Nanobody design against a Knr4/Smi1-like domain-containing protein

Target sequence: MATLDDITALLGEPRFHWSDPAPWDRLEQELGVRFPADFREIADAYGPILINGQVSLDHPGHATRNLGETIKEEIGFWLEEDADQENIPSRAGALPGELLPVATGSQGETVFLRVPESPSEPWAVGVHEWDSFSFVLHEKPFGDWLLAYLKNEDATMYSSESEPGRPFYEPTK

Starting nanobody, numbered sequentially: QLQLVESGGGLVQAGGSMRLSCAASRNVSDMIMGWHRQAPGKQRELVAKIFSDGIKYADSVKGRFTISRDNTKNTVYLQMNSLKVEDTAVYYCAAKEPFKSPLYWGQGTQVTVSS

The two are predicted to dock like this:
Amino acid sequence: MATLDDITALLGEPRFHWSDPAPWDRLEQELGVRFPADFREIADAYGPILINGQVSLDHPGHATRNLGETIKEEIGFWLEEDADQENIPSRAGALPGELLPVATGSQGETVFLRVPESPSEPWAVGVHEWDSFSFVLHEKPFGDWLLAYLKNEDATMYSSESEPGRPFYEPTK
Amino acid sequence: QLQLVESGGGLVQAGGSMRLSCAASRNVSDMIMGWHRQAPGKQRELVAKIFSDGIKYADSVKGRFTISRDNTKNTVYLQMNSLKVEDTAVYYCAAKEPFKSPLYWGQGTQVTVSS
């Protein structure tokens, strides 16, 4: 299982360091879900960021880059888009077995967390891409998926091969 | 609302060239713009897309097709060279905000490549 140190070694030093659990508590209560610890830890450390100019990750405590608002907006879009719905294997949402959209990409990607069917089952990462309207489920925690992405390994998403200075991130506003 | 209108399709002999245009009803400079195609009996597939820091082509068209855009005219182009019978399809212009849905589609333009 990837640690925050493993992520930091590739992506660089985090600069956000959110410590108040209240935004997470409110979001989890609203959705009826408990986010996996590695996802919360990474989001708290880095805050709203754009990774490699490609992957946008928001934070539940941020006023304008609010993770809760992103999740709700994306669930709404997925529930209304008939053609795209046929290319994901489960309903978008926060119930057990559903696909919870938590990040988006510059090339038309959506990154989901697959909500466990029961508390004993692990979370997983699903990636939908616009190019062929395809979906791939990675049976790994978010931290492991993100580490694979940063290493340009099998994550269904790949950073542009020509972009110098990879991996990198920029805080978003 | 965003409207996309394709033009430039038609009949062409194999080995020939054709240029498709897609006019957007408003500013699309920050959007992902692209072309998809759907041949009879097949799923719609990406042909080319252009975004803020790059261009991507389907493997089947690399070296033959070129996507470009003119943001002052809110228009995206697809230059198709060395056309093959297998390129016969309805070609759709598409637009998507990066990092968001929804996805917008044009009504399509038929390209028919005869041998």

All structures and binding changes here are computed predictions, unconfirmed by measurement.

1. I32W replaces a CDR1 residue touching target Gln107 and Trp130, and F99S removes a CDR3 ring lying against target Leu50, Ser56 and Thr104 through Ser106. Owing to these mutations, the complex is predicted to weaken greatly. No reliable pose emerges, and neither mutation can be blamed alone.

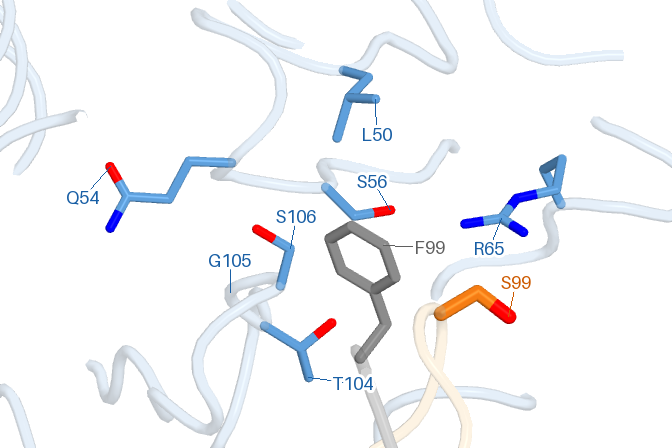
F99S is shown near Leu50 and Ser56, with the old side chain gray, the new one orange and target residues blue. Each close-up shows one of several predicted models, with close polar atoms joined by dashes; some don't hold up in repeat predictions, and the text doesn't count them.

2. F99N alone changes that phenylalanine, whose backbone also hydrogen-bonds to target Thr104 and Gly105. When evaluated, it hurts predicted binding. The binder cannot be placed confidently, but a small amide probably covers this patch less well than a ring.

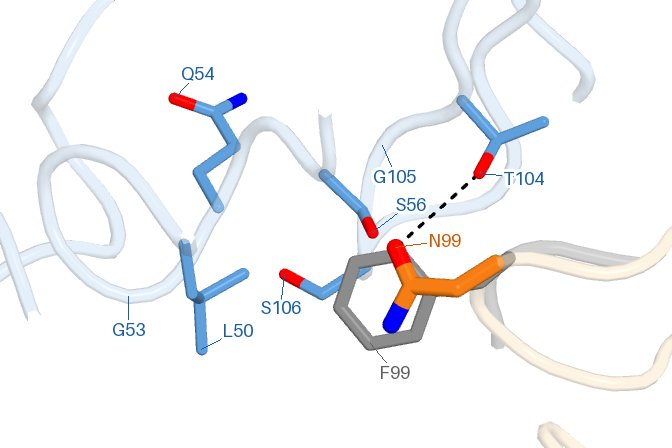
F99N is shown beside target Leu50, Ser56 and Thr104.

3. In CDR3, K96Q changes a lysine touching target Gly108 and Trp130, and L103R a leucine against target Trp130 and Phe133. We'd expect stronger binding than the parent's, and both carry forward. The pose shifts: Gln96 hydrogen-bonds to the target's Gln107 backbone, while Arg103 and Lys100 form salt bridges with target Glu74 and Glu73, respectively. Charge pairing with this acidic helix may explain the gain.

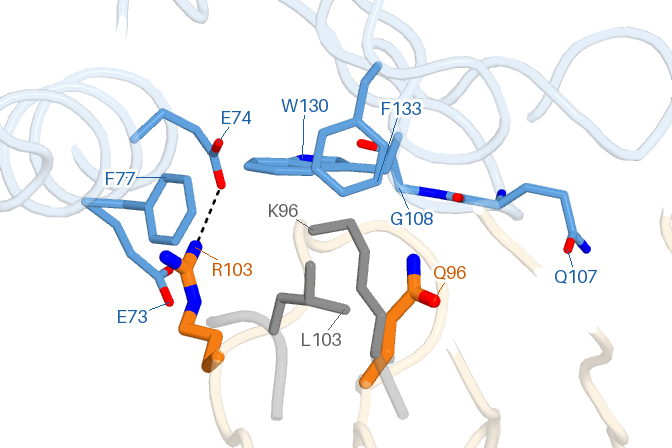
L103R and K96Q are shown with target Glu74, Gln107 and Trp130.

4. S101F and R103Y replace a serine touching target Phe77 and Trp130 and the arginine paired with target Glu74. Built from the new parent, this variant is predicted to be a much weaker binder. Its pose is uncertain, so crowding and lost charge are only possible causes.

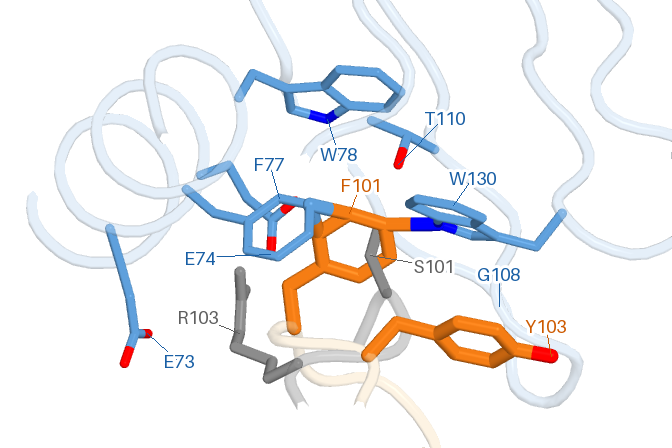
S101F and R103Y appear near target Glu74, Phe77 and Trp130.

5. I55V alters a CDR2 residue without lasting target contact, and P102R a CDR3 proline touching target Trp130. Predicted recognition improves over the parent, and both are kept. Arg102 lies against target Phe77 and pairs with Glu80, while binder Ser101 gains hydrogen bonds to target Glu74. Val55 stays off the interface, making arginine the likelier contributor, though it is not isolated.

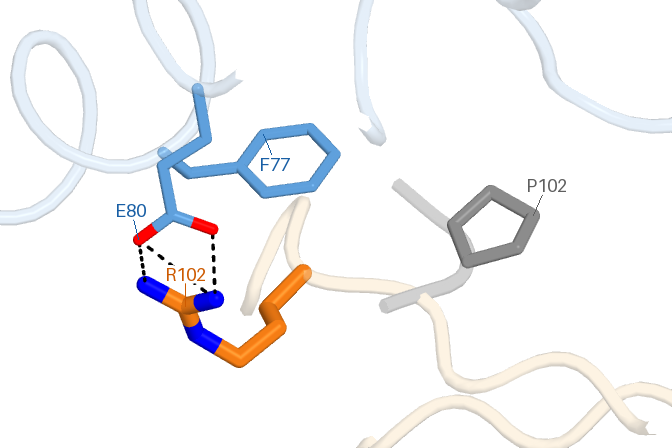
P102R is shown near target Phe77 and Glu80, with the old binder laid onto the new pose.

6. S101N changes the serine now hydrogen-bonded to target Glu74 and Thr110, and R102Q removes target Glu80's partner. With these mutations, the modelled complex weakens sharply. Asn101 keeps the side-chain bonds, but Gln102 only grazes target Phe77, and the salt bridges from binder positions 100 and 102 disappear, plausibly driving the loss.

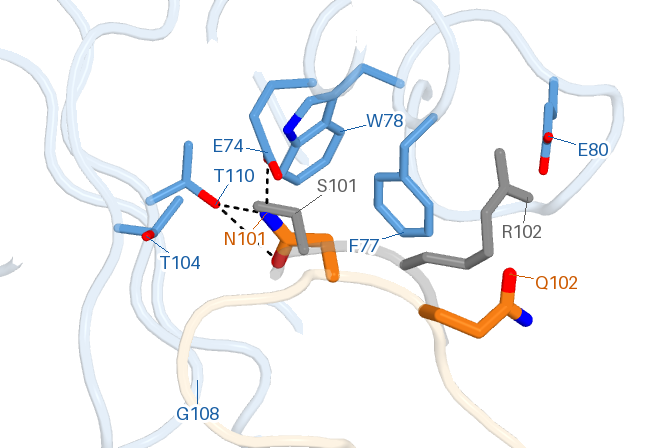
S101N and R102Q are shown with target Glu74, Glu80 and Thr110.

7. S101M accompanies R102Q, replacing the same contacts with the target helix. On evaluation, the pair hurts predicted binding. Met101 loses the hydroxyl's hydrogen bonds but touches target Phe77, Trp78, Glu81 and Glu86. That wider contact may explain why the setback is milder than with asparagine.

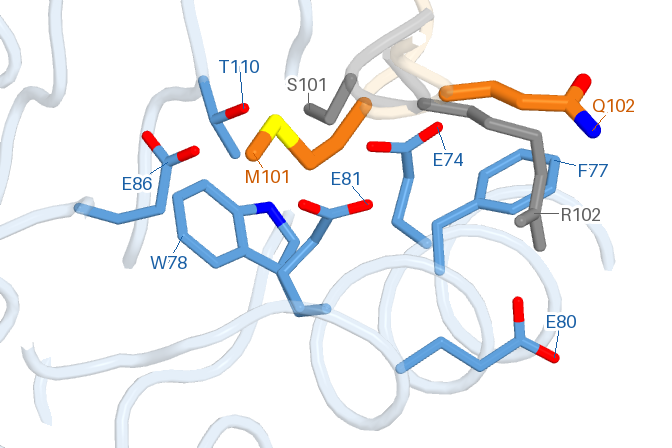
S101M and R102Q appear beside target Phe77, Trp78 and Glu80.

8. F51E replaces a CDR2 ring that just brushes target Gln107. We'd expect far stronger binding than the parent's, and this variant becomes the parent. Glu51 hydrogen-bonds to target Gln107, which also gains contact with binder Gln96 and a backbone bond from Arg103. A polar partner apparently suits this amide, outweighing binder Lys56's lost salt bridge to target Asp131.

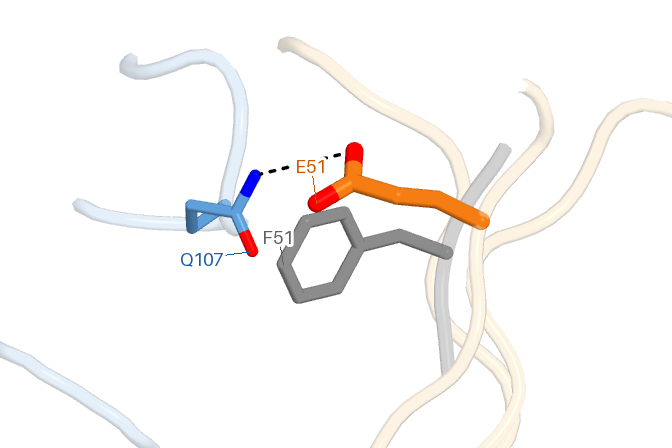
F51E is shown beside target Gln107.

9. E51T changes that partner of target Gln107, and F99W enlarges the ring against target Leu50, Gln54 and Ser56. The resulting variant is predicted to be a far weaker binder. Thr51 touches Gln107 without hydrogen bonding, and Trp99 loses the backbone bond to target Gly105. Either loss could matter.

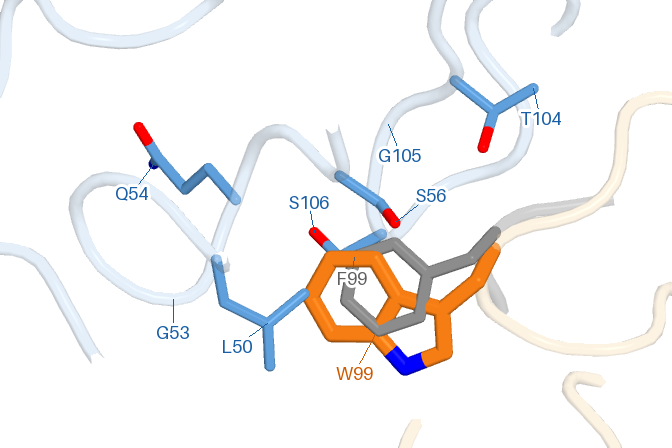
F99W appears with target Leu50, Gln54 and Gly105.

10. E51Y and Q96R replace two residues contacting target Gln107. Predicted recognition is poorer than in the parent. Tyr51 merely skims target Gln107 and Tyr158, while Arg96 trades Gln107 for target Trp130, suggesting a looser hold on the glutamine.

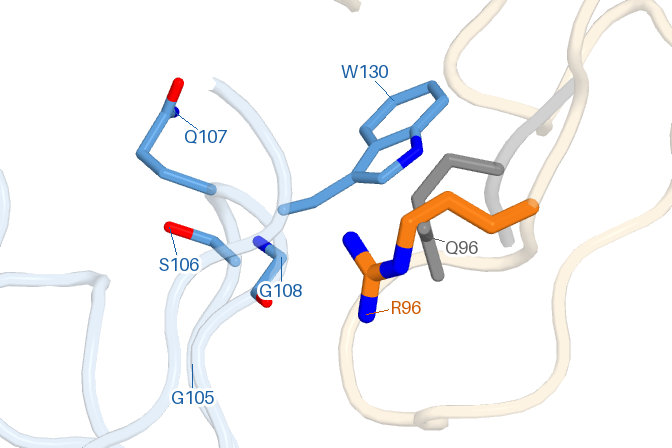
Q96R is shown near target Gln107, Gly108 and Trp130.

11. F99L replaces the ring beside target Leu50, and R102M the arginine paired with target Glu80. Owing to these mutations, the computed complex weakens greatly. The pose shifts, and although both residues retain nonpolar contacts, the bonds to target Gly105 and Glu80 vanish. Hydrophobicity alone seems insufficient.

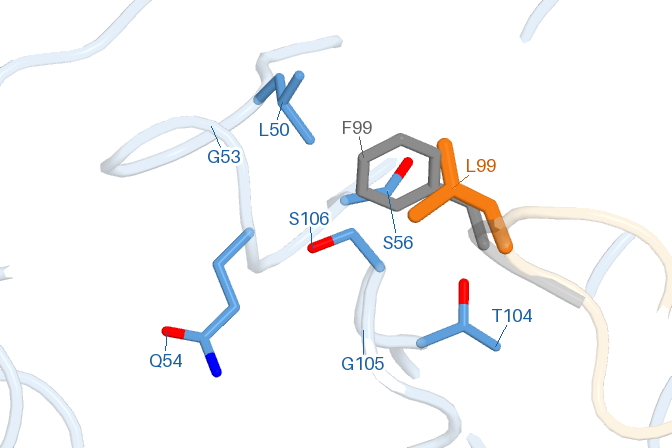
F99L appears beside target Leu50, Ser56 and Gly105.

12. K100E and R102Y replace the CDR3 partners of target Glu73 and Glu80. Evaluated together, they badly hurt predicted binding. Both new residues touch target Phe77, but neither forms a salt bridge, and added negative charge probably suits the acidic helix poorly.

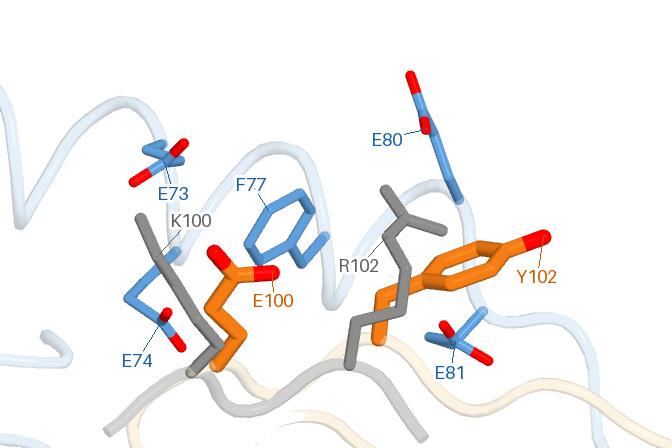
K100E and R102Y are shown with target Glu73, Phe77 and Glu80.

13. S29A changes a CDR1 residue without persistent contacts, and R103T an arginine now engaging target Trp130, Asp131 and the Gln107 backbone. We'd expect weaker binding than the parent's. Ala29 gains no contact, and Thr103 hydrogen-bonds to Trp130 but seems too short to reach the other two partners.

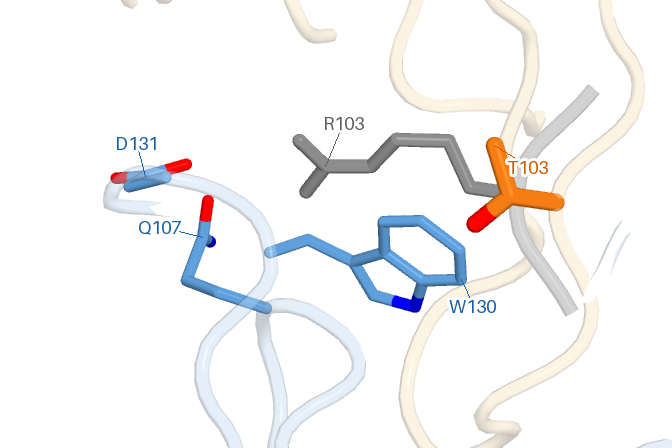
R103T appears with target Gln107, Trp130 and Asp131.

14. S101E replaces the serine bonded to target Glu74 and Thr110, and R102T the arginine against target Phe77 and Glu80. This variant is modelled as much the weaker binder. No dependable pose is available to explain it, though repulsion from the acidic helix is plausible.

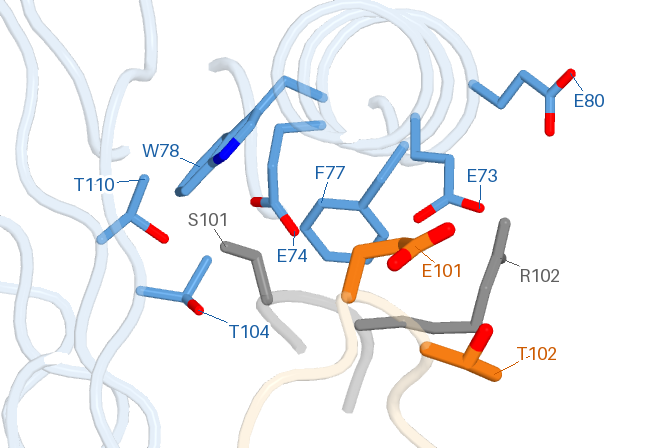
S101E and R102T are shown near target Glu74, Glu80 and Thr110.

15. I32K changes the CDR1 isoleucine resting against target Gln107. Predicted recognition is far poorer than in the parent. Lys32 still touches Gln107, but binder Gln96 no longer does, and Arg103 loses its bridge to target Asp131. The added charge may unsettle these neighbouring interactions.

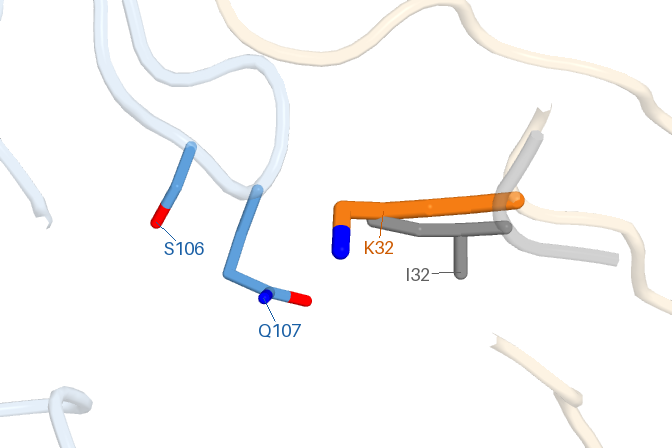
I32K appears beside target Ser106 and Gln107.

16. K100D and R103T replace the salt-bridge partners of target Glu73 and Asp131. With both mutations, the complex is expected to weaken severely. The bridges are gone, and Asp100 sits near the like-charged target Glu74. Since R103T costs less alongside S29A, position 100 probably adds to the damage.

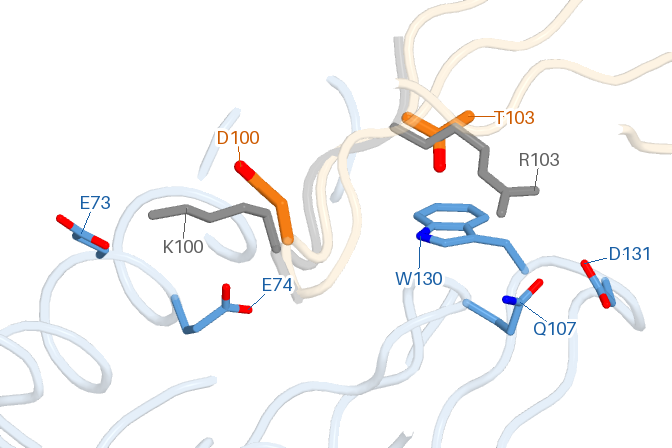
K100D and R103T are shown with target Glu73, Glu74 and Asp131.

17. F99L and R102V replace the ring against target Gln54 and Gly105 and the arginine bridging to target Glu80. On evaluation, they greatly hurt predicted binding. Leu99 again loses the Gln54 contact and Gly105 bond, while Val102 keeps only target Phe77. Both losses may contribute.

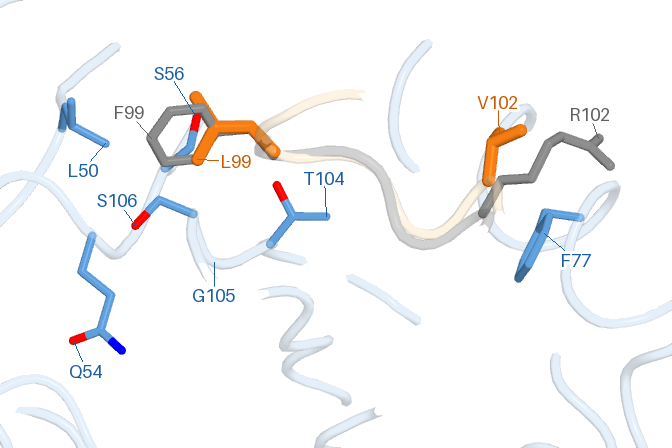
F99L and R102V appear near target Gln54, Phe77 and Gly105.

18. K100N and R103T neutralize the residues paired with target Glu73 and Asp131. We'd expect far weaker binding than the parent's. Asn100 touches target Phe77 and Thr103 target Trp130. Losing the lysine's charge therefore seems costly even without introducing an acid.

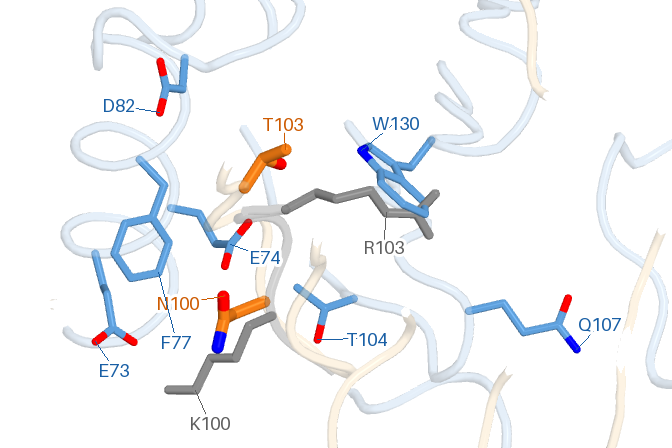
K100N and R103T are shown with target Glu73, Phe77 and Trp130.

The best design is variant 8, carrying F51E, I55V, K96Q, P102R and L103R. Its interface is modelled confidently, and it is predicted to bind far better than the start.

Final sequence: QLQLVESGGGLVQAGGSMRLSCAASRNVSDMIMGWHRQAPGKQRELVAKIESDGVKYADSVKGRFTISRDNTKNTVYLQMNSLKVEDTAVYYCAAQEPFKSRRYWGQGTQVTVSS

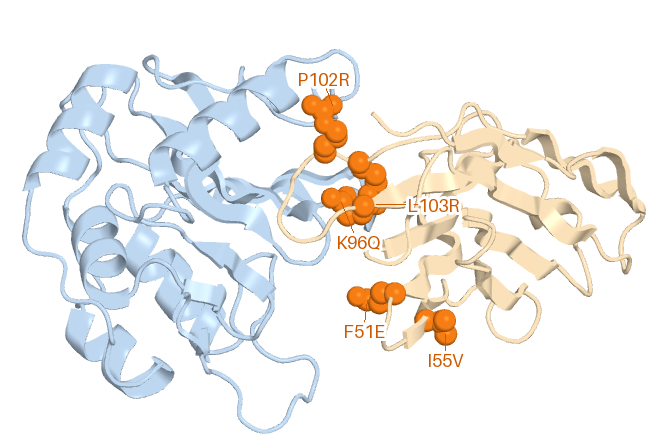
The final complex shows the target in pale blue and the binder in pale orange, with mutated side chains as orange spheres.

The predictions favor a positively charged CDR3, with Lys100, Arg102 and Arg103 meeting target Glu73, Glu80 and Asp131. In that loop, they favor phenylalanine at 99 against the target's Leu50 and Gly105 patch, and serine at 101 for hydrogen bonds to target Glu74 and Thr110. Most of these preferences rest on paired mutations, so individual contributions remain uncertain.

Around target Gln107, single mutations support a hydrogen-bonding glutamate at binder position 51 and nonpolar isoleucine over lysine at 32, while binder Gln96 adds a neutral polar contact. The predictions argue against placing acids opposite the target's acidic helix, trading CDR3 salt bridges for uncharged contacts, or replacing binder Phe99 with a smaller or larger side chain.